The starting design is an antibody Fv directed at a DUF3718 domain-containing protein from unclassified Colwelliaceae.

Target sequence: MKFTKLSIIALLIGISPATFASQYKFVASDDHPLTKVCVAAVQDNLLRYTRTVKNNGFTYQVIANHLKCNEQNIADFAYSYNSLRTAKFINAYKKNPVSFTEIAQYVPADKAQDIVVIKVSSR

Starting design: VH: QVQLVESGGGVVQPGRSLRLSCAASGFTLSDYEMHWVRQAPGKGLEWVALIEYKRGEKYYSDSVKGRFTISRDNSKNTLYLQLKSLRPDDTAVYYCVGWNDIYPPGEFNHWGQGTLVTVSS VL: DIQMTQSPSSLSASIGDRVTITCRASRHIMNDLNWYQHKPGRAPKLLIYEASKLQAGVPSRFSGSGSGTDFTFTISSLQPEDFATYYCQQYLYVKFAFGGGTKVDIK

The predicted pose of the binder on its target:
């Protein structure tokens, strides 16, 4: 599965450190409960993520192993948008966990140079 | 090899309690998502409850919530269903089901042979 | 709660016939759908998982298709041992739901 154009590649290749400091705004493409979970996964808020999964009637295992967000597995999707706490939580429920490197690629929202709108789809 | 054996069914009066057991062999029960499914006479299959393997979180159908309790004893490799405040419409064959992988379900989707609970007035 | 509507509730067919059973989910369930065969006095047996994948050891005359809300189960050439009740079952949502079953009688 490939990361999105705004994933690791956009943050790592040919761009100055200042341009790596993009802030994202995530917009759901529909009102499906799975799309709500995808949006929650990229907000790096584990309490919101776990509540969203449970309140919409899913298990963490089903979501971690079956849900694709923007055509990526949800753990990879969360990781690609620097949602590291949530990505690690999701990864722990995967049948085949991946290794995530804890790299400080995070920039606080009030110091970001621009806002990139990401349309989030669960289908 | 992998085997699930239910026991504890019987005939009971409405309002009474029973505890069903499901002895697992050939695998470690706490590594798997475990379910109870029932079938009333002349009816289809109805999901009852599950216990999730990693954190042991429990989920119930609306028809049994507040009356039934799923639990497990890892030292005995045994799943339980405590049935309280039994009603005639709880009459069914109760199946223990082991399932550890939702995608692909793969080789592990195993059912016991069931135990009959009859709640007669 | 997710409702699974299975059709028909029963059918009669001759050996060699093509049998088709449908299942509709009240909400999008991706491809998280199982098909079971249930014979009297036995536990249900998984035939199809992920809507279309054949479980190991299951004859190739059984197949499944669909995704989202509409699913189809097919027996391409009915055999005498296929007399049974068949159930669809969703597993996306934690509160699993079974279809009402389809009883297949062989003429």
């Amino acid at each position: 599965m490939k990361f999105t154009k705004l994933s690791i590649i956009a943050l790592l290749i040919g761009i100055s450190p200042a341009t790596f400091a993009s802030q994202y705004k995530f917009v759901a493409s529909d009102d499906h409960p799975l799309t709500k979970v995808c949006v929650a996964a990229v907000q790096d808020n584990l309490l919101r993520y776990t509540r969203t999964v449970k309140n919409n009637g899913f298990t963490y295992q089903v979501i971690a192993n079956h849900l694709k967000c923007n055509e990526q597995n949800i753990a990879d999707f969360a990781y690609s948008y620097n949602s590291l706490r949530t990505a690690k939580f999701i990864n722990a429920y995967k049948k085949n966990p991946v290794s995530f490197t804890e790299i400080a690629q995070y920039v606080p929202a009030d110091k970001a140079q621009d806002i990139v709108v990401i349309k989030v789809s669960s289908r | 090899q992998v085997q699930l054996v239910e026991s504890g069914g019987g005939v009971v009066q409405p309002g009474r309690s029973l505890r069903l057991s499901c002895a697992a062999s050939g695998f470690t029960l706490s590594d798997y998502e475990m379910h109870w499914v029932r079938q009333a006479p002349g009816k289809g299959l109805e999901w009852v409850a599950l216990i999730e393997y990693k954190r042991g979180e429990k989920y119930y159908s609306d028809s049994v919530k507040g009356r039934f309790t799923i639990s497990r004893d890892n030292s005995k490799n045994t799943l339980y269903l405590q049935l309280k405040s039994l009603r005639p419409d709880d009459t069914a064959v109760y199946y223990c089901v082991g399932w550890n992988d939702i995608y692909p379900p793969g080789e592990f989707n195993h059912w016991g042979q069931g135990t009959l609970v009859t709640v007669s007035s | 709660d997710i409702q699974m509507t299975q059709s028909p509730s029963s059918l009669s067919a001759s050996i060699g016939d093509r049998v088709t059973i449908t299942c509709r989910a009240s909400r999008h369930i991706m491809n998280d759908l199982n098909w079971y065969q249930h014979k009297p006095g036995r536990a249900p047996k998984l035939l199809i998982y992920e809507a279309s994948k054949l479980q190991a050891g299951v004859p190739s005359r059984f197949s499944g298709s669909g995704s989202g809300t509409d699913f189809t189960f097919t027996i391409s050439s009915l055999q005498p041992e296929d007399f049974a009740t068949y159930y669809c079952q969703q597993y996306l949502y934690v509160k699993f739901a079974f279809g009402g079953g389809t009883k297949v009688d062989i003429k």

Numbering runs sequentially along each chain. Antibody residues are marked VH or VL, and unmarked residues belong to the target. All structures and effects here come from computational prediction, not measurement.

CDR-H2 meets the target's helical residues Lys54, Gln61, Ala92 and Tyr93. CDR-L1 lies against Leu34 and His66, while CDR-L3 follows the target loop from Gly57 to Thr59.

## Trial 1

VH Tyr53 rests on Gln61, VH Lys54 on Ala92 and Tyr93, VL Tyr93 on Phe58, and VL Val94 on Gly57 and Thr59. Does VH Tyr53Val/Lys54Glu with VL Tyr93Trp/Val94Ile leave binding intact?

No, predicted binding is severely impaired. The model cannot place the antibody reliably, so no single change can be blamed.

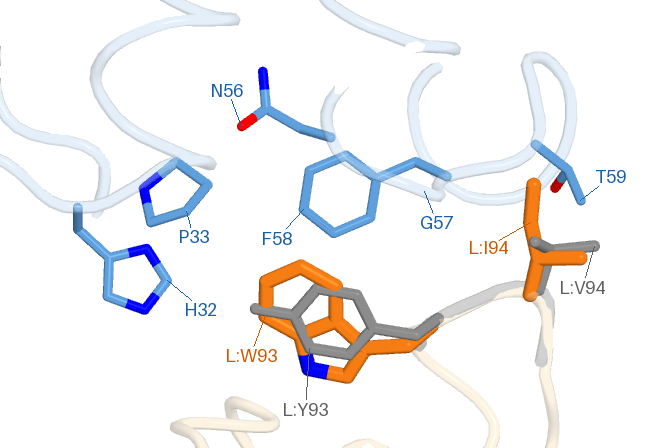
VL Tyr93Trp/Val94Ile near target Gly57, Phe58 and Thr59, with old side chains gray, new ones orange and target residues blue. Throughout, dashed lines are the polar contacts of just the one model drawn; a bond that most other predictions lack is treated as absent in the text.

## Trial 2

VH Arg55 grazes Tyr93 and VH Ile102 grazes Gln61. VL Leu92 and VL Tyr93 cover Phe58, the leucine also reaching Leu34. Does VH Arg55Asp/Ile102Tyr with VL Leu92Arg/Tyr93Gly reduce affinity?

Yes, predicted affinity falls sharply, and no dependable pose emerges. Putting a charge beside a hydrophobic patch while removing an aromatic ring may contribute.

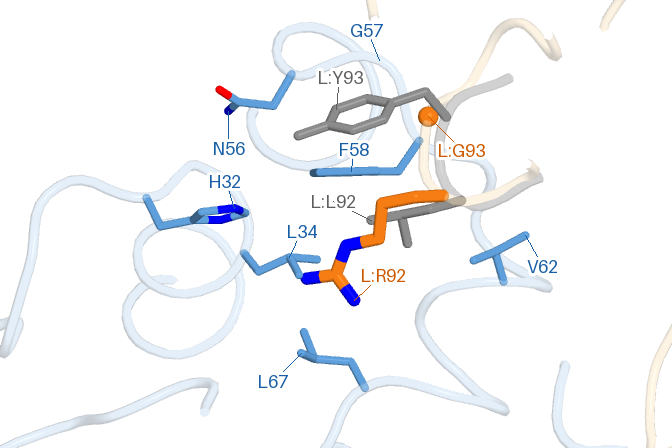
VL Leu92Arg/Tyr93Gly, laid onto the earlier pose, near target Leu34 and Phe58.

## Trial 3

VH Asp101 brushes Gln61 and Lys95, and VL Asn31 has no consistent contact. Which way does VH Asp101Thr with VL Asn31Asp move binding?

Neither way, by prediction. VH Thr101 skims Gln61 and Val62, and VL Asp31 skims His66, probably too lightly to matter. The baseline, the best design so far, remains the starting one.

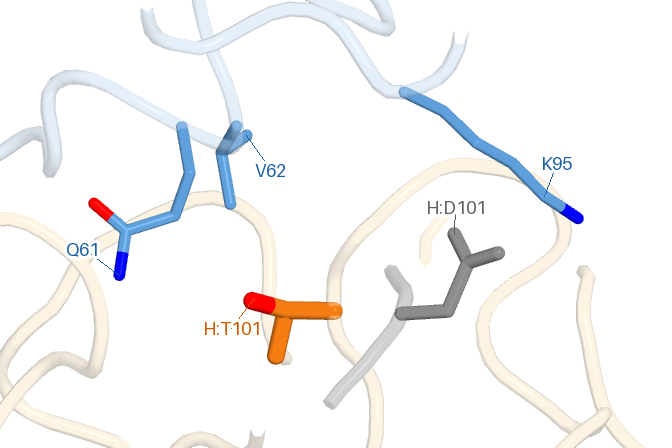
VH Asp101Thr near target Gln61, Val62 and Lys95.

## Trial 4

VH Glu33 lightly touches Thr59 and Gln61, and VH Glu52 lightly touches Tyr93. Would one expect VH Glu33Phe/Glu52Tyr to bind less well than the baseline?

Yes, far weaker binding is expected, with no trustworthy pose. Two bulky rings may not fit where the glutamates sit.

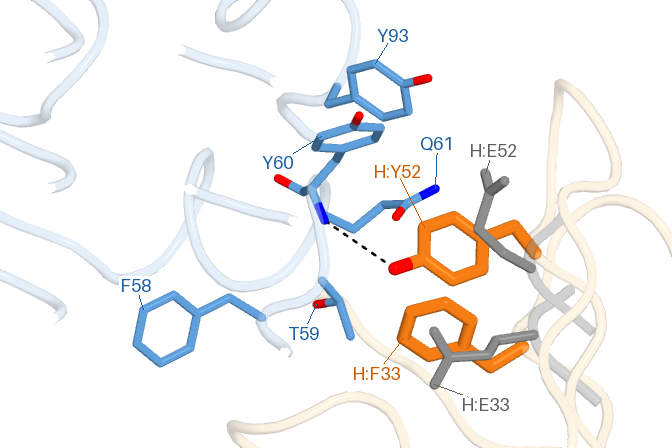
VH Glu33Phe/Glu52Tyr near target Thr59, Gln61 and Tyr93.

## Trial 5

VH Arg55, VH Tyr59 and VH Tyr103 just reach Tyr93, Lys54 and Lys95 respectively, while VL Asp32 hydrogen-bonds to His66. Does VH Arg55Val/Tyr59Phe/Tyr103Trp with VL Asp32Asn preserve binding?

Yes, and predicted binding improves, making this the baseline. VH Val55 settles against Tyr60 and Phe89, VH Phe59 meets Lys54, and VH Glu52 gains a hydrogen bond to Tyr93. VL Asn32 stays on His66, while VH Trp103 makes no lasting contact. Valine plausibly suits the aromatic patch, though its effect is not isolated.

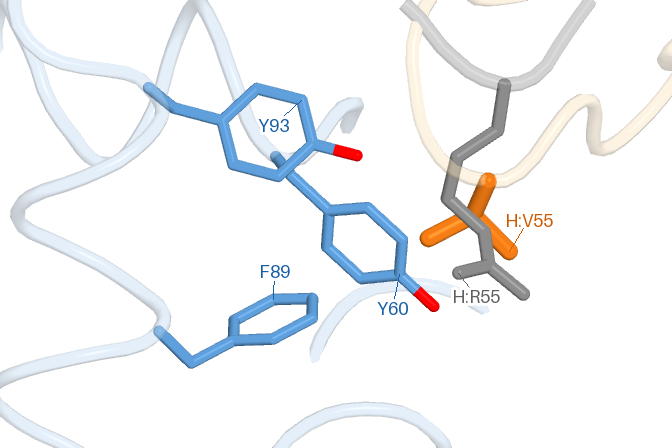
VH Arg55Val near target Tyr60, Phe89 and Tyr93.

## Trial 6

VH Tyr53 lies on Gln61 and Tyr93, and VL Tyr91 grazes Val62 and His66. Does VH Tyr53Ser with VL Tyr91Phe lower affinity?

No, predicted affinity is about the same, and the baseline stays. VH Ser53 hydrogen-bonds to Gln61 and VL Phe91 leans on His66, perhaps offsetting lost contacts with Tyr60 and Tyr93.

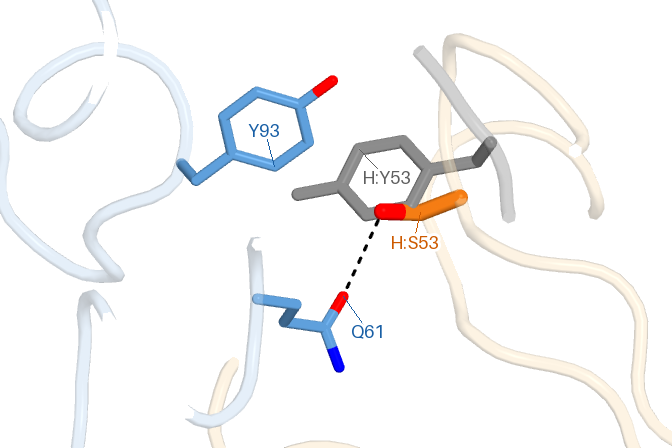
VH Tyr53Ser near target Gln61 and Tyr93.

## Trial 7

In CDR-H3, VH Asn100 brushes Gln61 and VH Ile102 rests against Lys95. In which direction does VH Asn100Arg/Ile102Ser shift binding?

Upward: predicted binding improves, and both changes are kept. The new residues touch the same partners, so their own contacts do not explain the gain. It may be indirect, since VH Glu33 now hydrogen-bonds to Gln61 and VL Tyr91 presses against His66.

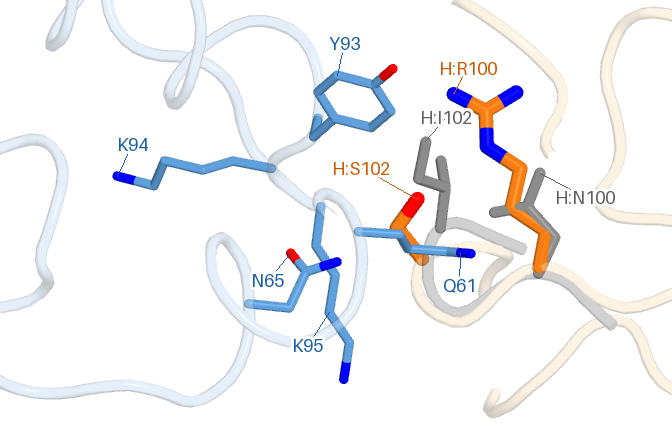
VH Asn100Arg/Ile102Ser near target Gln61 and Lys95.

## Trial 8

VH Glu57 hydrogen-bonds to Tyr60. VL Met30 contacts Leu34 and His66, VL Tyr91 contacts His66, and VL Leu92 contacts Leu34 and Phe58. Should VH Glu57Lys with VL Met30Leu/Tyr91Asn/Leu92Thr bind less well?

No, comparable binding is predicted, so the baseline stands. VH Lys57 loses contact and VL Asn91 only skims Val62, but VL Thr92 keeps Phe58, VL Leu30 adds Leu67, and VH Glu52 forms a salt bridge with Lys54. Gains and losses may cancel.

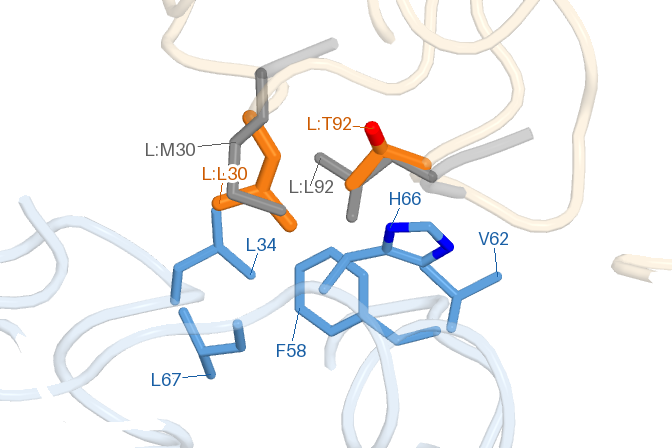
VL Met30Leu/Leu92Thr near target Leu34, Phe58, His66 and Leu67.

## Trial 9

VL Asn32, in CDR-L1, lies against His66 and hydrogen-bonds to it. Does binding survive VL Asn32Leu?

Yes, and it is predicted to improve, so the leucine is carried forward. It stays against His66 without the hydrogen bond, and VL Tyr91 loses its contact there. This lone change suggests that nonpolar packing serves the histidine ring better than a polar bond.

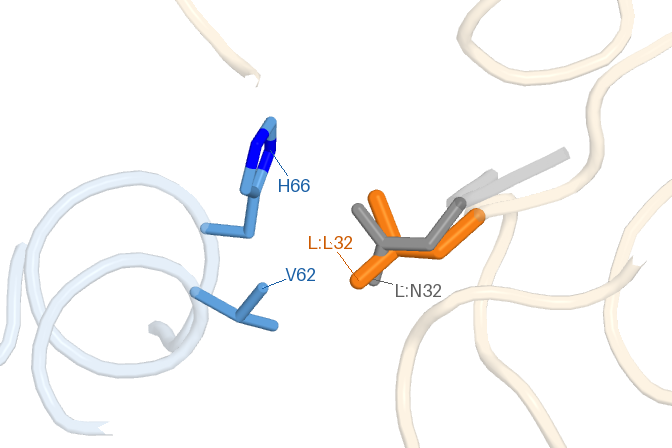
VL Asn32Leu near target Val62 and His66.

## Trial 10

VH Tyr53 contacts Gln61 and Tyr93, VH Trp99 covers Val62, VH Asp101 hydrogen-bonds to Gln61 and His66, and VL Leu32 touches His66. Does VH Tyr53Asn/Trp99Thr/Asp101Asn with VL Leu32Tyr reduce affinity?

Yes, predicted affinity drops, and the changes are discarded. VH Asn53 and VH Thr99 hydrogen-bond to Gln61, and VH Asn101 and VL Tyr32 to His66. These bonds may not repay the loss of the tryptophan's broad surface, though any of the changes could be responsible.

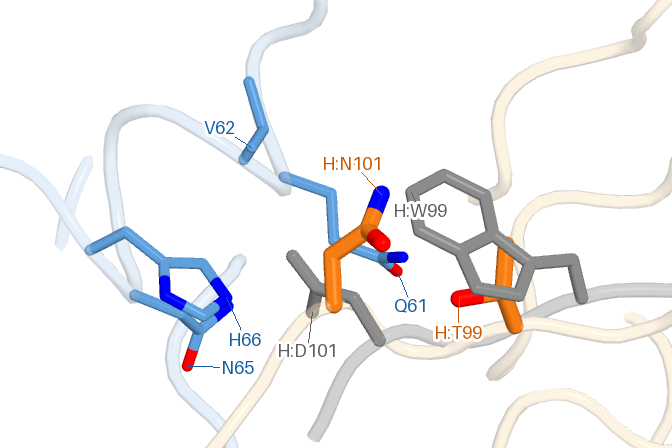
VH Trp99Thr/Asp101Asn near target Gln61, Val62 and His66.

## Trial 11

VH Val55 sits against Tyr60 and Phe89, its backbone bonded to Tyr93, and VH Phe59 lies on Lys54. Which way does VH Val55Ile/Phe59Met take binding?

Downward: predicted binding deteriorates, and the baseline holds. VH Met59 keeps Lys54, but VH Ile55 retains only Tyr60. The patch may be too snug for an extra carbon, although the methionine could also matter.

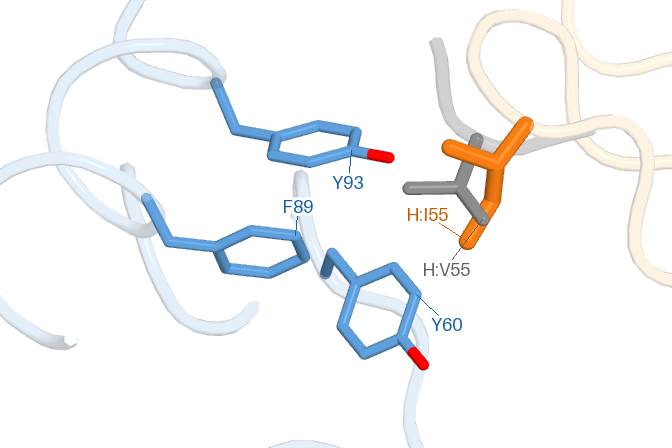
VH Val55Ile near target Tyr60, Phe89 and Tyr93.

## Trial 12

VH Phe59 rests against Lys54. Would restoring the original residue, VH Phe59Tyr, weaken binding?

No, similar binding is expected, and phenylalanine stays. Tyrosine makes the same contact, suggesting that the hydroxyl matters little and that trial 5 owes its gain to other changes.

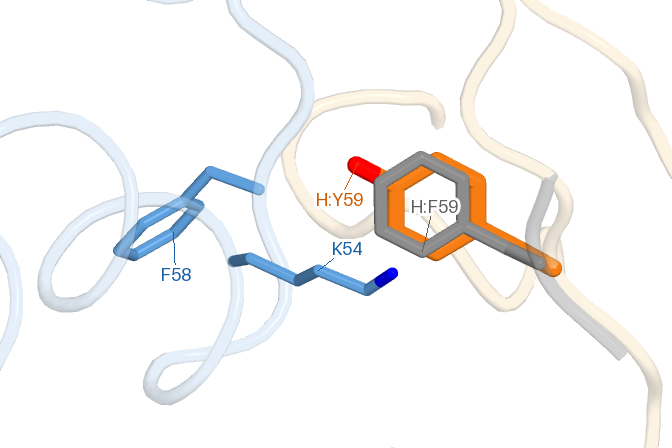
VH Phe59Tyr near target Lys54 and Phe58.

## Trial 13

VH Ser102 touches Asn65 and Lys95, VL Leu32 touches His66, VL Leu92 covers Leu34 and Phe58, and VL Val94 meets Gly57 and Thr59. Does VH Ser102Gly with VL Leu32Asn/Leu92Pro/Val94Ala leave binding intact?

No, predicted binding suffers badly, and nothing is kept. VH Gly102 barely reaches Lys95, VL Pro92 only grazes Phe58 and its neighbors, and VL Ala94 retains just a backbone bond to Gly57. VL Asn32 regains its hydrogen bond but reverses a favorable change. Thinner packing probably adds to that cost.

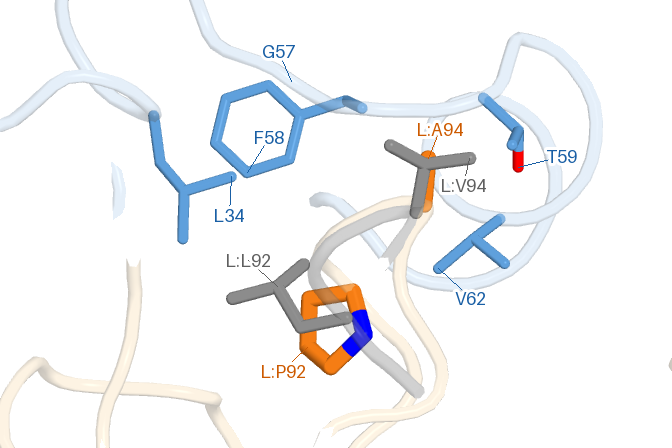
VL Leu92Pro/Val94Ala near target Leu34, Gly57, Phe58 and Thr59.

## Trial 14

VH Ser102 lies against Asn65 and Lys95. Does VH Ser102Lys cost affinity?

No, predicted affinity is essentially unchanged, and serine stays. Lysine adds contact with His66 and a hydrogen bond to the Asn65 backbone, perhaps offset by placing its charge near Lys95.

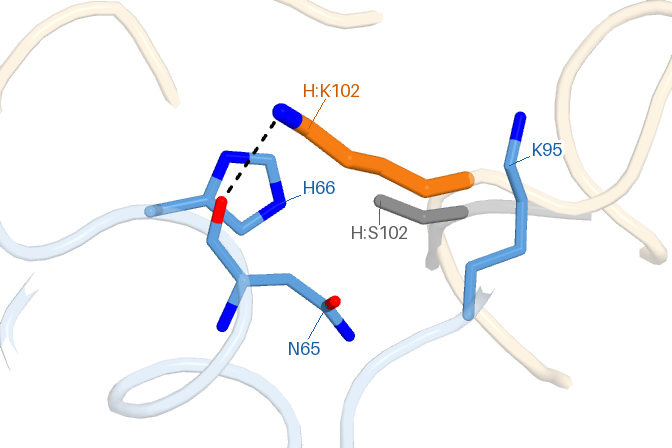
VH Ser102Lys near target Asn65, His66 and Lys95.

## Trial 15

VH Asp101 bonds to Gln61 through its backbone and to His66 through its side chain. VL Val94 contacts Gly57 and Thr59. Where does VH Asp101Leu with VL Val94Ala take binding?

Upward in the prediction, giving a new baseline. VH Leu101 trades His66 for packing against Val62, both positions keep their backbone bonds, and VH Glu57 gains a salt bridge with Lys54. Leucine may suit the nonpolar Val62, but neither change is tested alone.

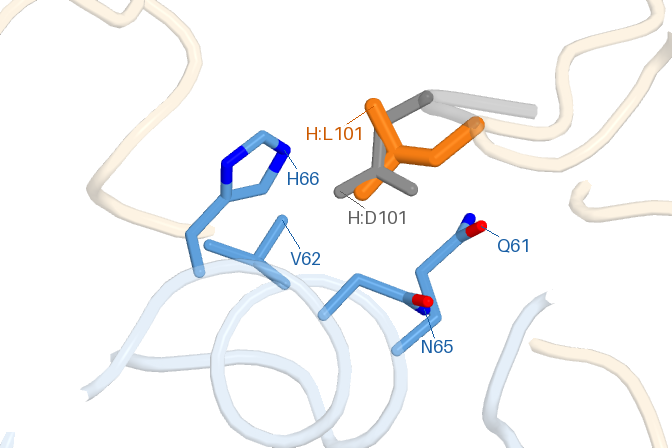
VH Asp101Leu near target Gln61, Val62 and His66.

## Trial 16

VH Glu52 and VH Tyr53 both hydrogen-bond to Tyr93, the latter through its backbone, and they touch Tyr60 and Gln61 respectively. Would one expect VH Glu52Leu/Tyr53Phe to bind less well?

Yes, weaker binding is predicted, and the baseline remains. VH Leu52 lies on Thr59 and Tyr60, and VH Phe53 keeps its packing, but both bonds vanish, as does the one from VH Val55. Losing this network around Tyr93 is a likely cause.

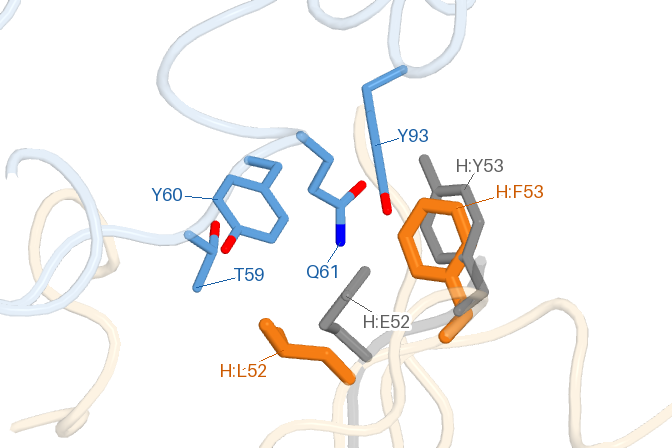
VH Glu52Leu/Tyr53Phe near target Tyr60, Gln61 and Tyr93.

## What does this target want?

The best design comes from trial 15 and is predicted to bind far better than the start, with a confidently modeled interface. It carries VH Arg55Val/Tyr59Phe/Asn100Arg/Asp101Leu/Ile102Ser/Tyr103Trp and VL Asp32Leu/Val94Ala.

Final design: VH: QVQLVESGGGVVQPGRSLRLSCAASGFTLSDYEMHWVRQAPGKGLEWVALIEYKVGEKFYSDSVKGRFTISRDNSKNTLYLQLKSLRPDDTAVYYCVGWRLSWPPGEFNHWGQGTLVTVSS VL: DIQMTQSPSSLSASIGDRVTITCRASRHIMNLLNWYQHKPGRAPKLLIYEASKLQAGVPSRFSGSGSGTDFTFTISSLQPEDFATYYCQQYLYAKFAFGGGTKVDIK

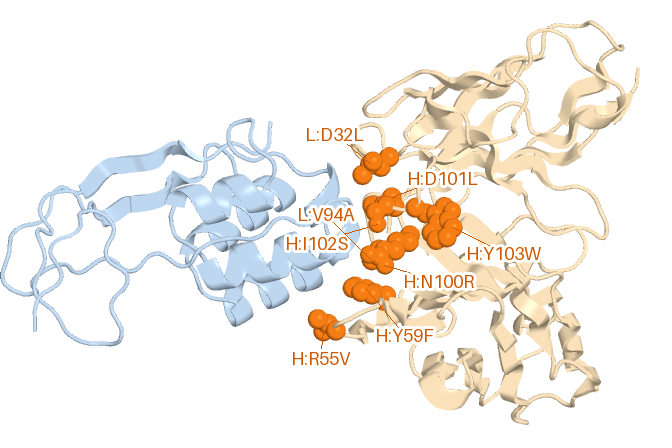
The final complex, with the target pale blue, the antibody pale orange and changed side chains as orange spheres.

The predictions favor nonpolar packing anchored by a few hydrogen bonds. The clearest evidence is for leucine at VL 32, against His66. Support from combined changes points to valine at VH 55 against Tyr60 and Phe89, and to tryptophan at VH 99 and leucine at VH 101 over Gln61 and Val62. VL Leu92 and VL Tyr93 cover Phe58, while the bond from VL 94 to Gly57 needs only backbone.

The favored design keeps VH Glu33 and VH Glu52 as hydrogen-bond partners for Gln61 and Tyr93. VH 59 accepts phenylalanine or tyrosine, and VH 102 serine or lysine.

The predictions discourage combinations that replace those two glutamates with hydrophobic or aromatic residues, enlarge VH Val55, shrink VH Trp99, or put arginine or proline at VL 92. Extra hydrogen bonds alone do not assure better predicted binding.